Side-chain preferences of a minibinder against a Flavobacteriales four-helix bundle

The target was a four-helix bundle protein from Flavobacteriales, with the sequence: MHNCKELTIWLDSFEIAKVVYDYSAHIPQKEDYGLISQMRRCSVSVPSNIAEGASRSSDKNFCRFLEIVLGSSFELQTQIELSQELFKIEYAMIDELYLKLTKNQKMIRSLINKLRL

Its site was a largely helical surface, approached by helices 1 and 4 of a 78-residue minibinder that started as: MNYFGAILEMMERIAKLYKAGKIDELKELLRAYIKELESGIPDVSPALRNSYNPNDPSDQALKADAIRMAKGLLKILE

In silico complex, binder last:
């Protein structure tokens, strides 16, 4: 089974994880087991749930995984926003990171809407 | 390199093979990666094995996610 949209969303979420790896290195080391760890785990959880959900045989199950993905993506965005505010992080790619997140979230929501029809 | 970085390196290899249309090579990589993750015996990613801390709950969660991801991708491609 070949699914271009599902793999495209996975690829986009992987690109986000790469940027999160780079961004999180700017967070103070005291957050290694706090915001840094949480952020990095969320960024891998997103593509992992896309891949697992897409492998399922039913649209209903896939939608459940995609809803988990959206939740993890919003949590990741919140953690980035919080770390930026708390530590006044100046990251050159920050606007691009937010655009990647919101674009990915919109694509996932569009797929959920299609699967529910 | 930490375990998170090592997982991203493997995901990059997966992405490159997919974009290149090398689907048979990608399936073989995924099968070997799953076997390595589940057995703990180094094969395609010795860096992943060497960076893994079995006592770190974060590394444990990342490994579980990597296994589910690799199995899901393989099933999509089959």
């Amino acid at each position: 089974m070949h699914n271009c949209k599902e793999l495209t969303i996975w690829l986009d979420s992987f690109e986000i994880a790469k940027v999160v790896y780079d961004y999180s290195a700017h967070i103070p080391q005291k957050e290694d087991y706090g915001l840094i760890s949480q952020m990095r785990r969320c960024s891998v959880s997103v593509p992992s749930n896309i891949a697992e959900g897409a492998s399922r045989s039913s649209d209903k199950n896939f939608c459940r995984f995609l809803e988990i993905v959206l939740g993890s993506s919003f949590e990741l965005q919140t953690q980035i926003e919080l770390s930026q505010e708390l530590f006044k992080i100046e990251y050159a790619m920050i606007d691009e990171l937010y655009l990647k997140l919101t674009k990915n979230q919109k694509m996932i929501r569009s797929l959920i809407n299609k699967l529910r029809l | 390199m930490n375990y998170f970085g090592a997982i991203l390196e493997m995901m990059e290899r997966i992405a490159k093979l997919y974009k290149a249309g090398k689907i048979d090579e990608l399936k073989e990589l995924l099968r070997a990666y799953i076997k390595e993750l589940e057995s703990g015996i180094p094969d395609v990613s010795p860096a992943l094995r060497n960076s893994y801390n079995p006592n770190d709950p974060s590394d444990q969660a990342l490994k579980a996610d990597a296994i589910r991801m690799a199995k899901g991708l393989l099933k999509i491609l089959e």

Binder helix 1 lay along the target's Trp10, Phe14 and Tyr21, while helix 4 followed the target from Ser37 to Ser55. All structures and binding outcomes were computed, and none was measured. Each mutant was made from the best design so far, and its edits were kept only where stated.

Lysine 19 to isoleucine with aspartate 65 to serine was predicted to be strongly detrimental to binding. Ile19 only grazed the target's Leu11, on which the lysine had rested. Ser65 kept a backbone hydrogen bond to target Ser48 but no longer packed against it, so either loss of packing could have mattered.

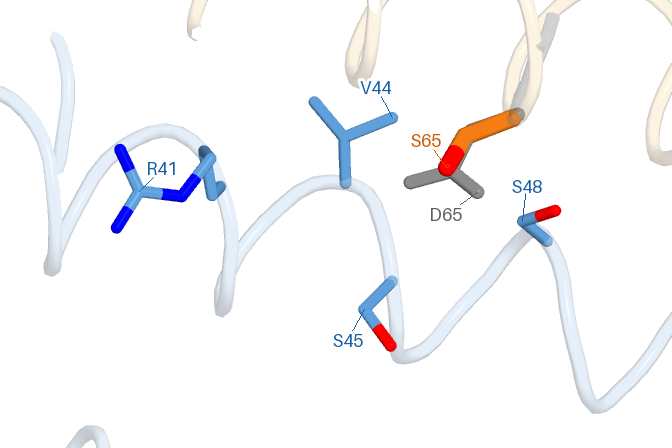
Aspartate 65 to serine beside target Val44 and Ser48, with the old side chain gray, the new orange and target residues blue. In every panel, a dashed line is a polar contact in that particular model; the discussion ignores those that don't recur across predictions.

Phenylalanine 4 to methionine with lysine 75 to tyrosine left the binder's modelled hold looser. Phe4 had lain against the target's Tyr21, Arg40 and Val44, whereas methionine merely brushed Tyr21 and Arg41. Position 75 still met target Ser55, making the missing ring the likelier cause.

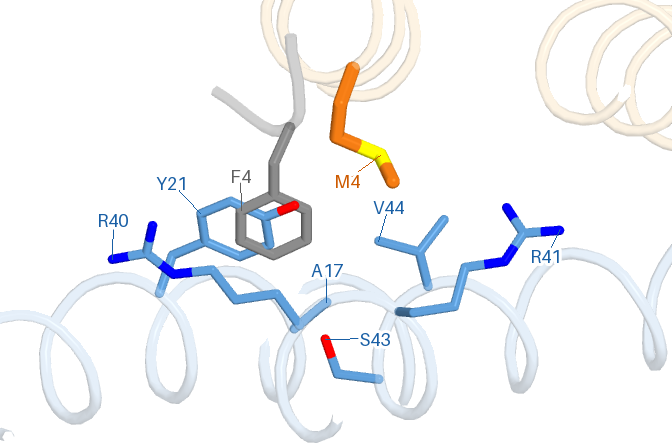
Phenylalanine 4 to methionine near target Tyr21, Arg40 and Val44.

Methionine 11 to glutamine with leucine 62 to alanine greatly weakened predicted affinity. Gln11 kept the target's Phe14 but lost Trp10 and Pro47, and the short Ala62 gave up target Arg41 and Val44. Both helices apparently sacrificed useful nonpolar packing.

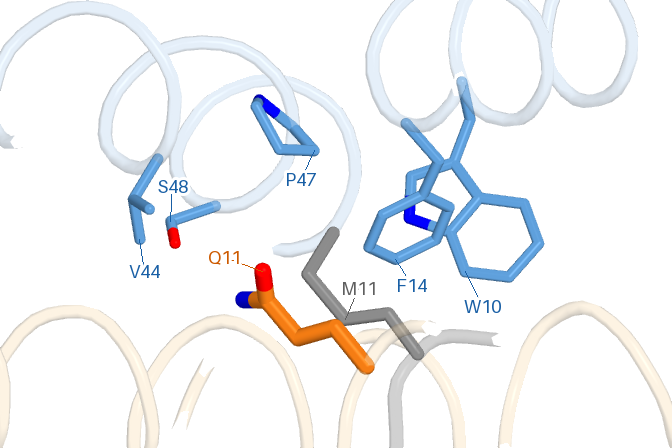
Methionine 11 to glutamine near target Trp10, Phe14 and Pro47.

Judged against the best design so far, the mutant with leucine 8 to glutamate and aspartate 65 to leucine had a far looser predicted hold. It could not be placed reliably, so its contacts were unknown. Leu8 had covered the target's Phe14, Ala17 and Tyr21, where burying a carboxylate would probably be costly.

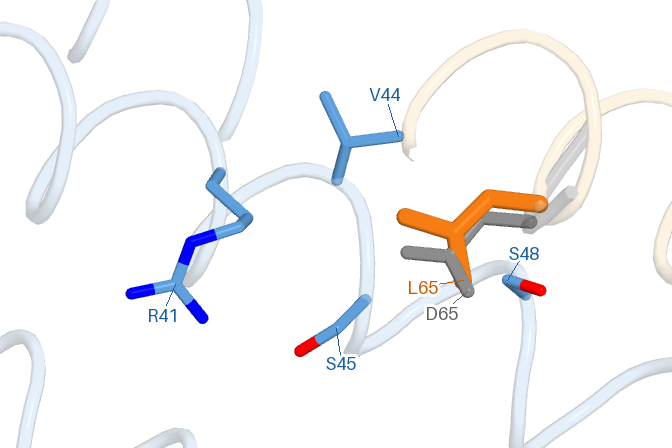
Aspartate 65 to leucine near target Val44 and Ser48.

The expected effect on affinity of methionine 11 to leucine with glutamate 12 to aspartate was detrimental. Asp12 preserved the packing on target Phe14 and the salt bridge to target Lys18. The branched leucine retained the target's Trp10 and Phe14 but missed Pro47, suggesting that methionine's reach and shape mattered.

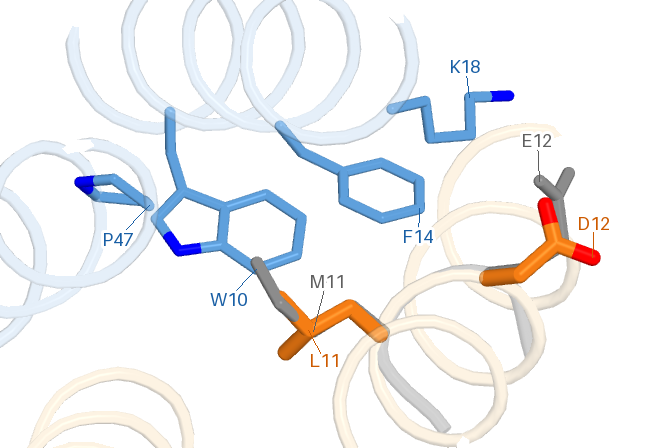
Methionine 11 to leucine and glutamate 12 to aspartate near target Trp10, Phe14, Lys18 and Pro47.

With aspartate 65 to isoleucine and glutamate 78 to threonine, computed engagement of the target waned sharply. Ile65 shifted its packing from target Ser48 to Arg41 and Val44, while the binder's Leu62 lost Val44, perhaps through crowding. A new backbone hydrogen bond from Thr78 to target Arg56 did not compensate.

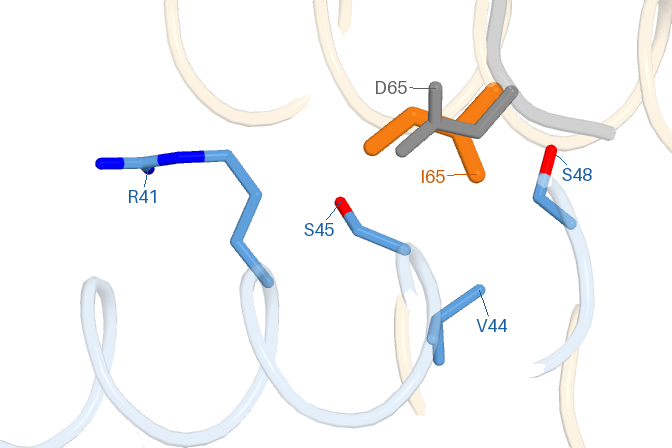
Aspartate 65 to isoleucine near target Arg41, Val44 and Ser48.

For predicted binding, tyrosine 18 to phenylalanine with methionine 69 to leucine was highly detrimental. Lacking the hydroxyl, Phe18 kept target Leu7 but lost His2 and Leu11. Leu69 added target Pro47 to Trp10 and Ser48, yet the binder's Met11 parted from Trp10. These conservative edits seemed to disturb a closely fitted surface.

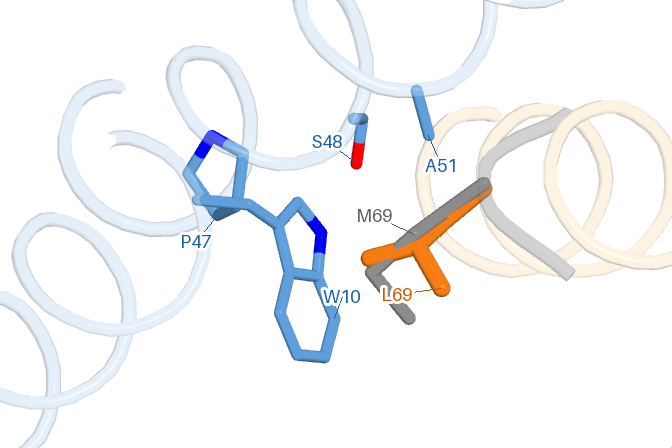
Methionine 69 to leucine near target Trp10, Pro47 and Ser48.

Arginine 68 to tyrosine with isoleucine 76 to histidine left the expected hold much looser. No dependable bound arrangement emerged. Arg68 had formed a salt bridge with target Glu52, and Ile76 had nestled among target Leu7, Ala51, Ala54 and Ser55. Removing the charge pair or making that patch more polar could each have been responsible.

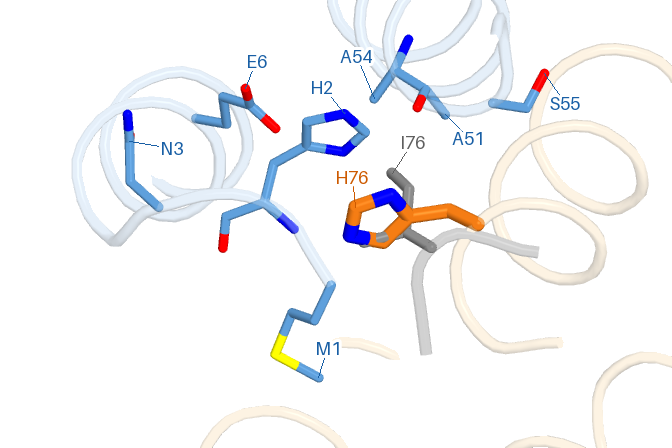
Isoleucine 76 to histidine near target Ala51, Ala54 and Ser55.

Asparagine 2 to aspartate with leucine 77 to phenylalanine improved predicted affinity. Asn2 had hardly met the target, but the negative Asp2 formed a salt bridge with its Arg40. The larger Phe77 reached target His2 and Leu7, where leucine had made no lasting contact. Either addition might explain the gain, which came although binder Glu12 lost its bridge to target Lys18. Both edits were carried forward.

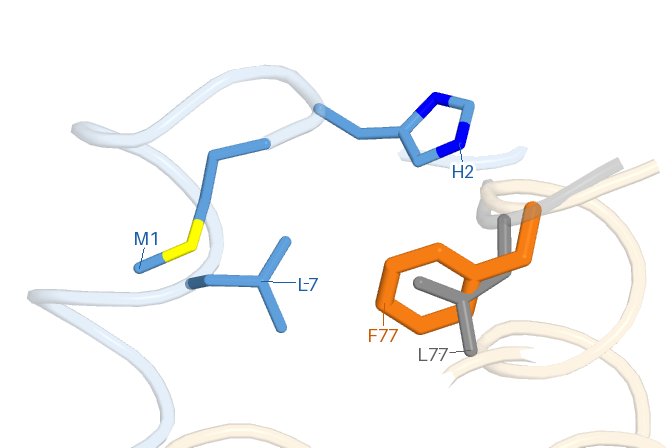
Leucine 77 to phenylalanine near target His2 and Leu7.

Against this updated design, alanine 15 to phenylalanine with lysine 75 to isoleucine gave a far looser modelled hold. Phe15 touched target Leu11 as well as Phe14, and position 75 stayed on target Ser55. However, the binder's Met11 and Ile14 left target Trp10, and its Lys19 left Leu11, as though the ring had propped helix 1 away.

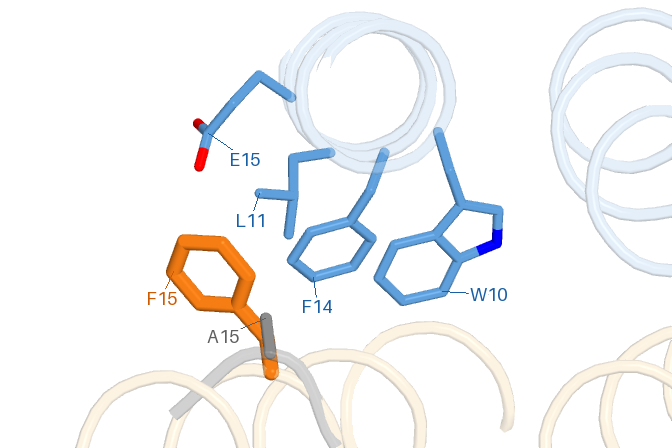
Alanine 15 to phenylalanine near target Leu11 and Phe14.

Methionine 11 to phenylalanine with glycine 72 to alanine had a detrimental effect on computed affinity. Ala72 settled against target Ala51 and Glu52, which glycine had only skimmed. Phe11, though, lost target Trp10 and Pro47 and kept just Phe14; a rigid ring presumably fitted this space less well than a flexible chain.

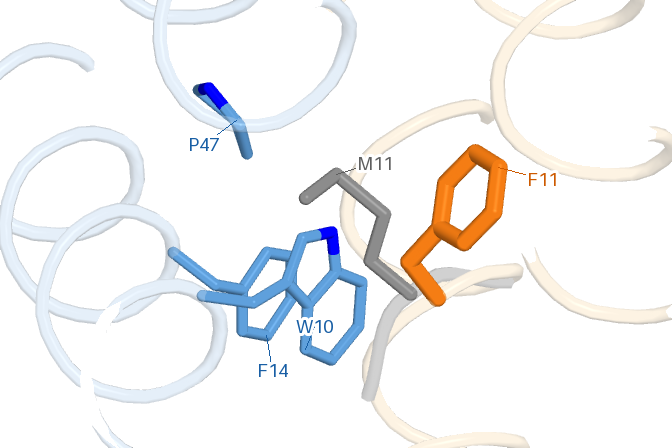
Methionine 11 to phenylalanine near target Trp10, Phe14 and Pro47.

With methionine 11 to tryptophan and aspartate 65 to leucine, predicted engagement fell steeply. Trp11 exchanged the target's Trp10 for Val44, and binder Ile14 also lost Trp10. Leu65 kept target Ser48 and added Val44 and Ser45. The bulky indole may have disrupted the packing around Trp10.

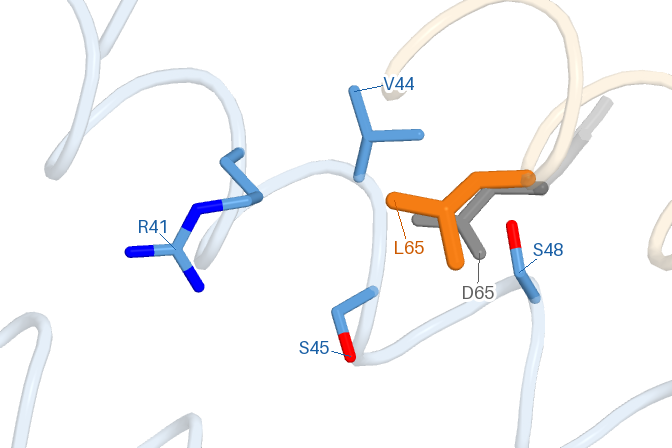
Aspartate 65 to leucine near target Val44, Ser45 and Ser48.

As far as modelled binding went, serine 58 to tyrosine with aspartate 65 to leucine was roughly neutral. Tyr58 traded a hydrogen bond to target Ser37 for packing on Tyr33 and Ser37. Leu65 again spread over target Val44, Ser45 and Ser48, with the backbone hydrogen bond intact. Unless tyrosine masked a penalty, leucine was tolerated here, which pointed to the partner edits at positions 8 and 11 in the earlier Leu65 mutants. Neither edit was kept.

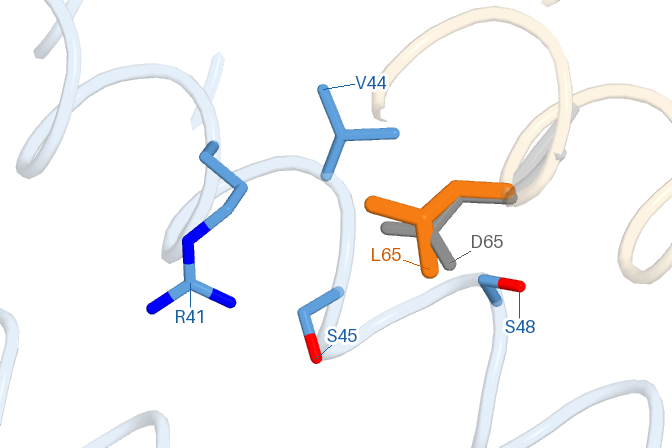
Aspartate 65 to leucine near target Arg41, Val44, Ser45 and Ser48.

Phenylalanine 4 to lysine with aspartate 65 to arginine left the predicted hold far looser. The mutant had no trustworthy placement from which to read contacts. The edits removed the ring that had met target Tyr21 and introduced positive charges at positions near target Arg40 and Arg41, plausibly adding repulsion to lost packing.

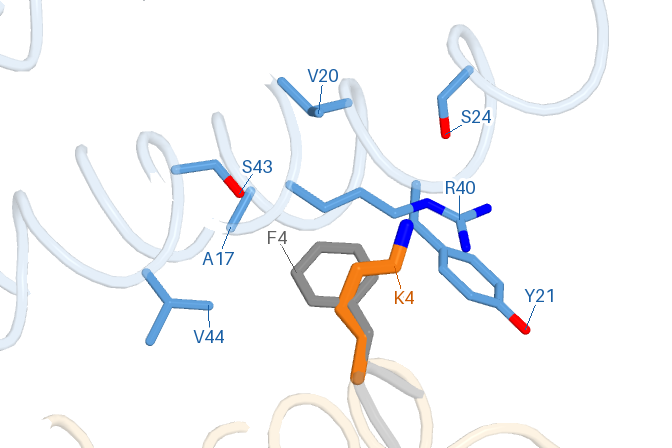
Phenylalanine 4 to lysine, overlaid on the earlier design's pose, near target Tyr21, Arg40 and Val44.

Leucine 62 to methionine with alanine 70 to valine improved expected affinity. The longer Met62 kept the target's Arg41 and Val44 and also reached Arg40. Nearby, binder Phe4, Ile7 and Ser58 gained target Ser43, Val44 and Arg41, respectively. Position 70 made no persistent target contact before or after, so methionine was the more obvious contributor, although valine may have acted within the binder. Both edits were carried forward.

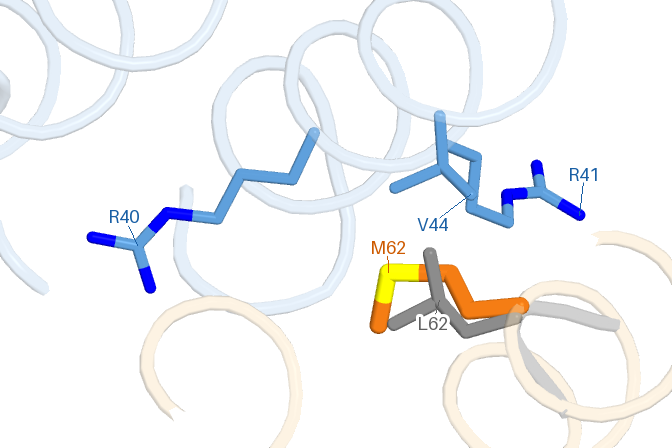
Leucine 62 to methionine near target Arg40, Arg41 and Val44.

Compared with the best design so far, glutamate 12 to tryptophan with methionine 69 to tyrosine gave a much looser computed hold. Position 12 remained on target Phe14, while Tyr69 added a hydrogen bond to target Trp10 and packing on Ala51. Yet binder Phe4, Leu8 and Met11 lost target Ser43, Phe14 and Trp10, respectively, suggesting that the extra bulk unseated helix 1.

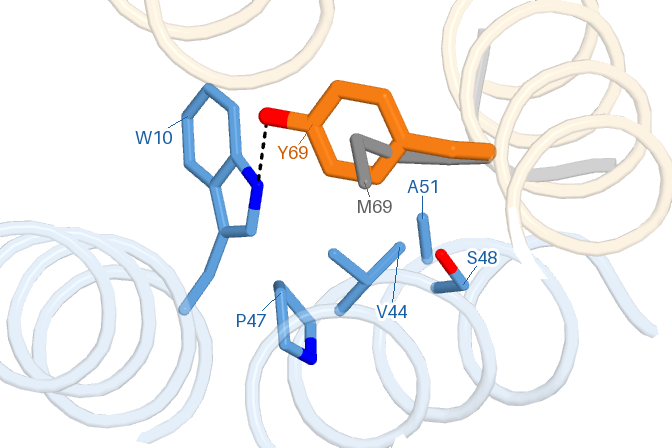
Methionine 69 to tyrosine near target Trp10, Pro47 and Ala51.

The best design overall carried Asp2, Met62, Val70 and Phe77. Its interface was modelled with confidence, and it was predicted to bind far better than the start. Its sequence was: MDYFGAILEMMERIAKLYKAGKIDELKELLRAYIKELESGIPDVSPALRNSYNPNDPSDQAMKADAIRMVKGLLKIFE

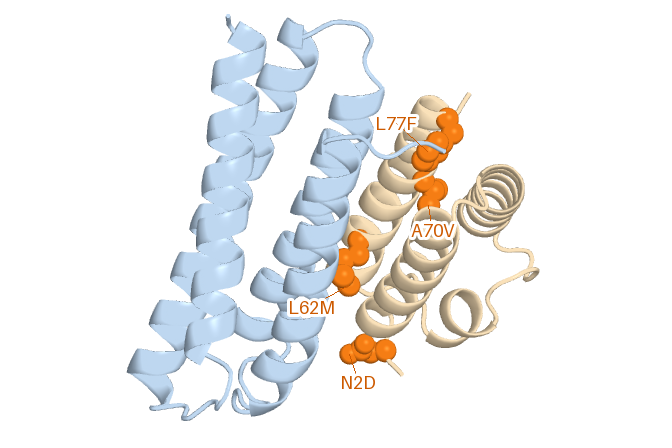
The final complex, with the target pale blue, the binder pale orange and side chains differing from the start as orange spheres.

The predictions favored a closely fitted nonpolar core, extended at its edges. On binder helix 1, this meant an aromatic Phe4 against target Tyr21, a hydrophobic Leu8, a flexible Met11 spanning target Trp10, Phe14 and Pro47, a small Ala15, and Tyr18 over target Leu7 and Leu11. On helix 4, it meant methionines at 62 and 69, a positive Arg68 opposite target Glu52, and nonpolar Ile76 and Phe77 by target Leu7. An acidic residue at binder position 2 complemented target Arg40, while position 65 appeared able to accept leucine as well as aspartate.

Because edits came in pairs, these individual preferences remained inferences. The predictions disfavored polar or charged replacements in the core, positive charge near the target's arginines, and large rings at binder positions 11, 15 and 69. Every mutant that separated binder position 11 from the target's Trp10 was predicted to bind less well, whatever contacts it gained elsewhere.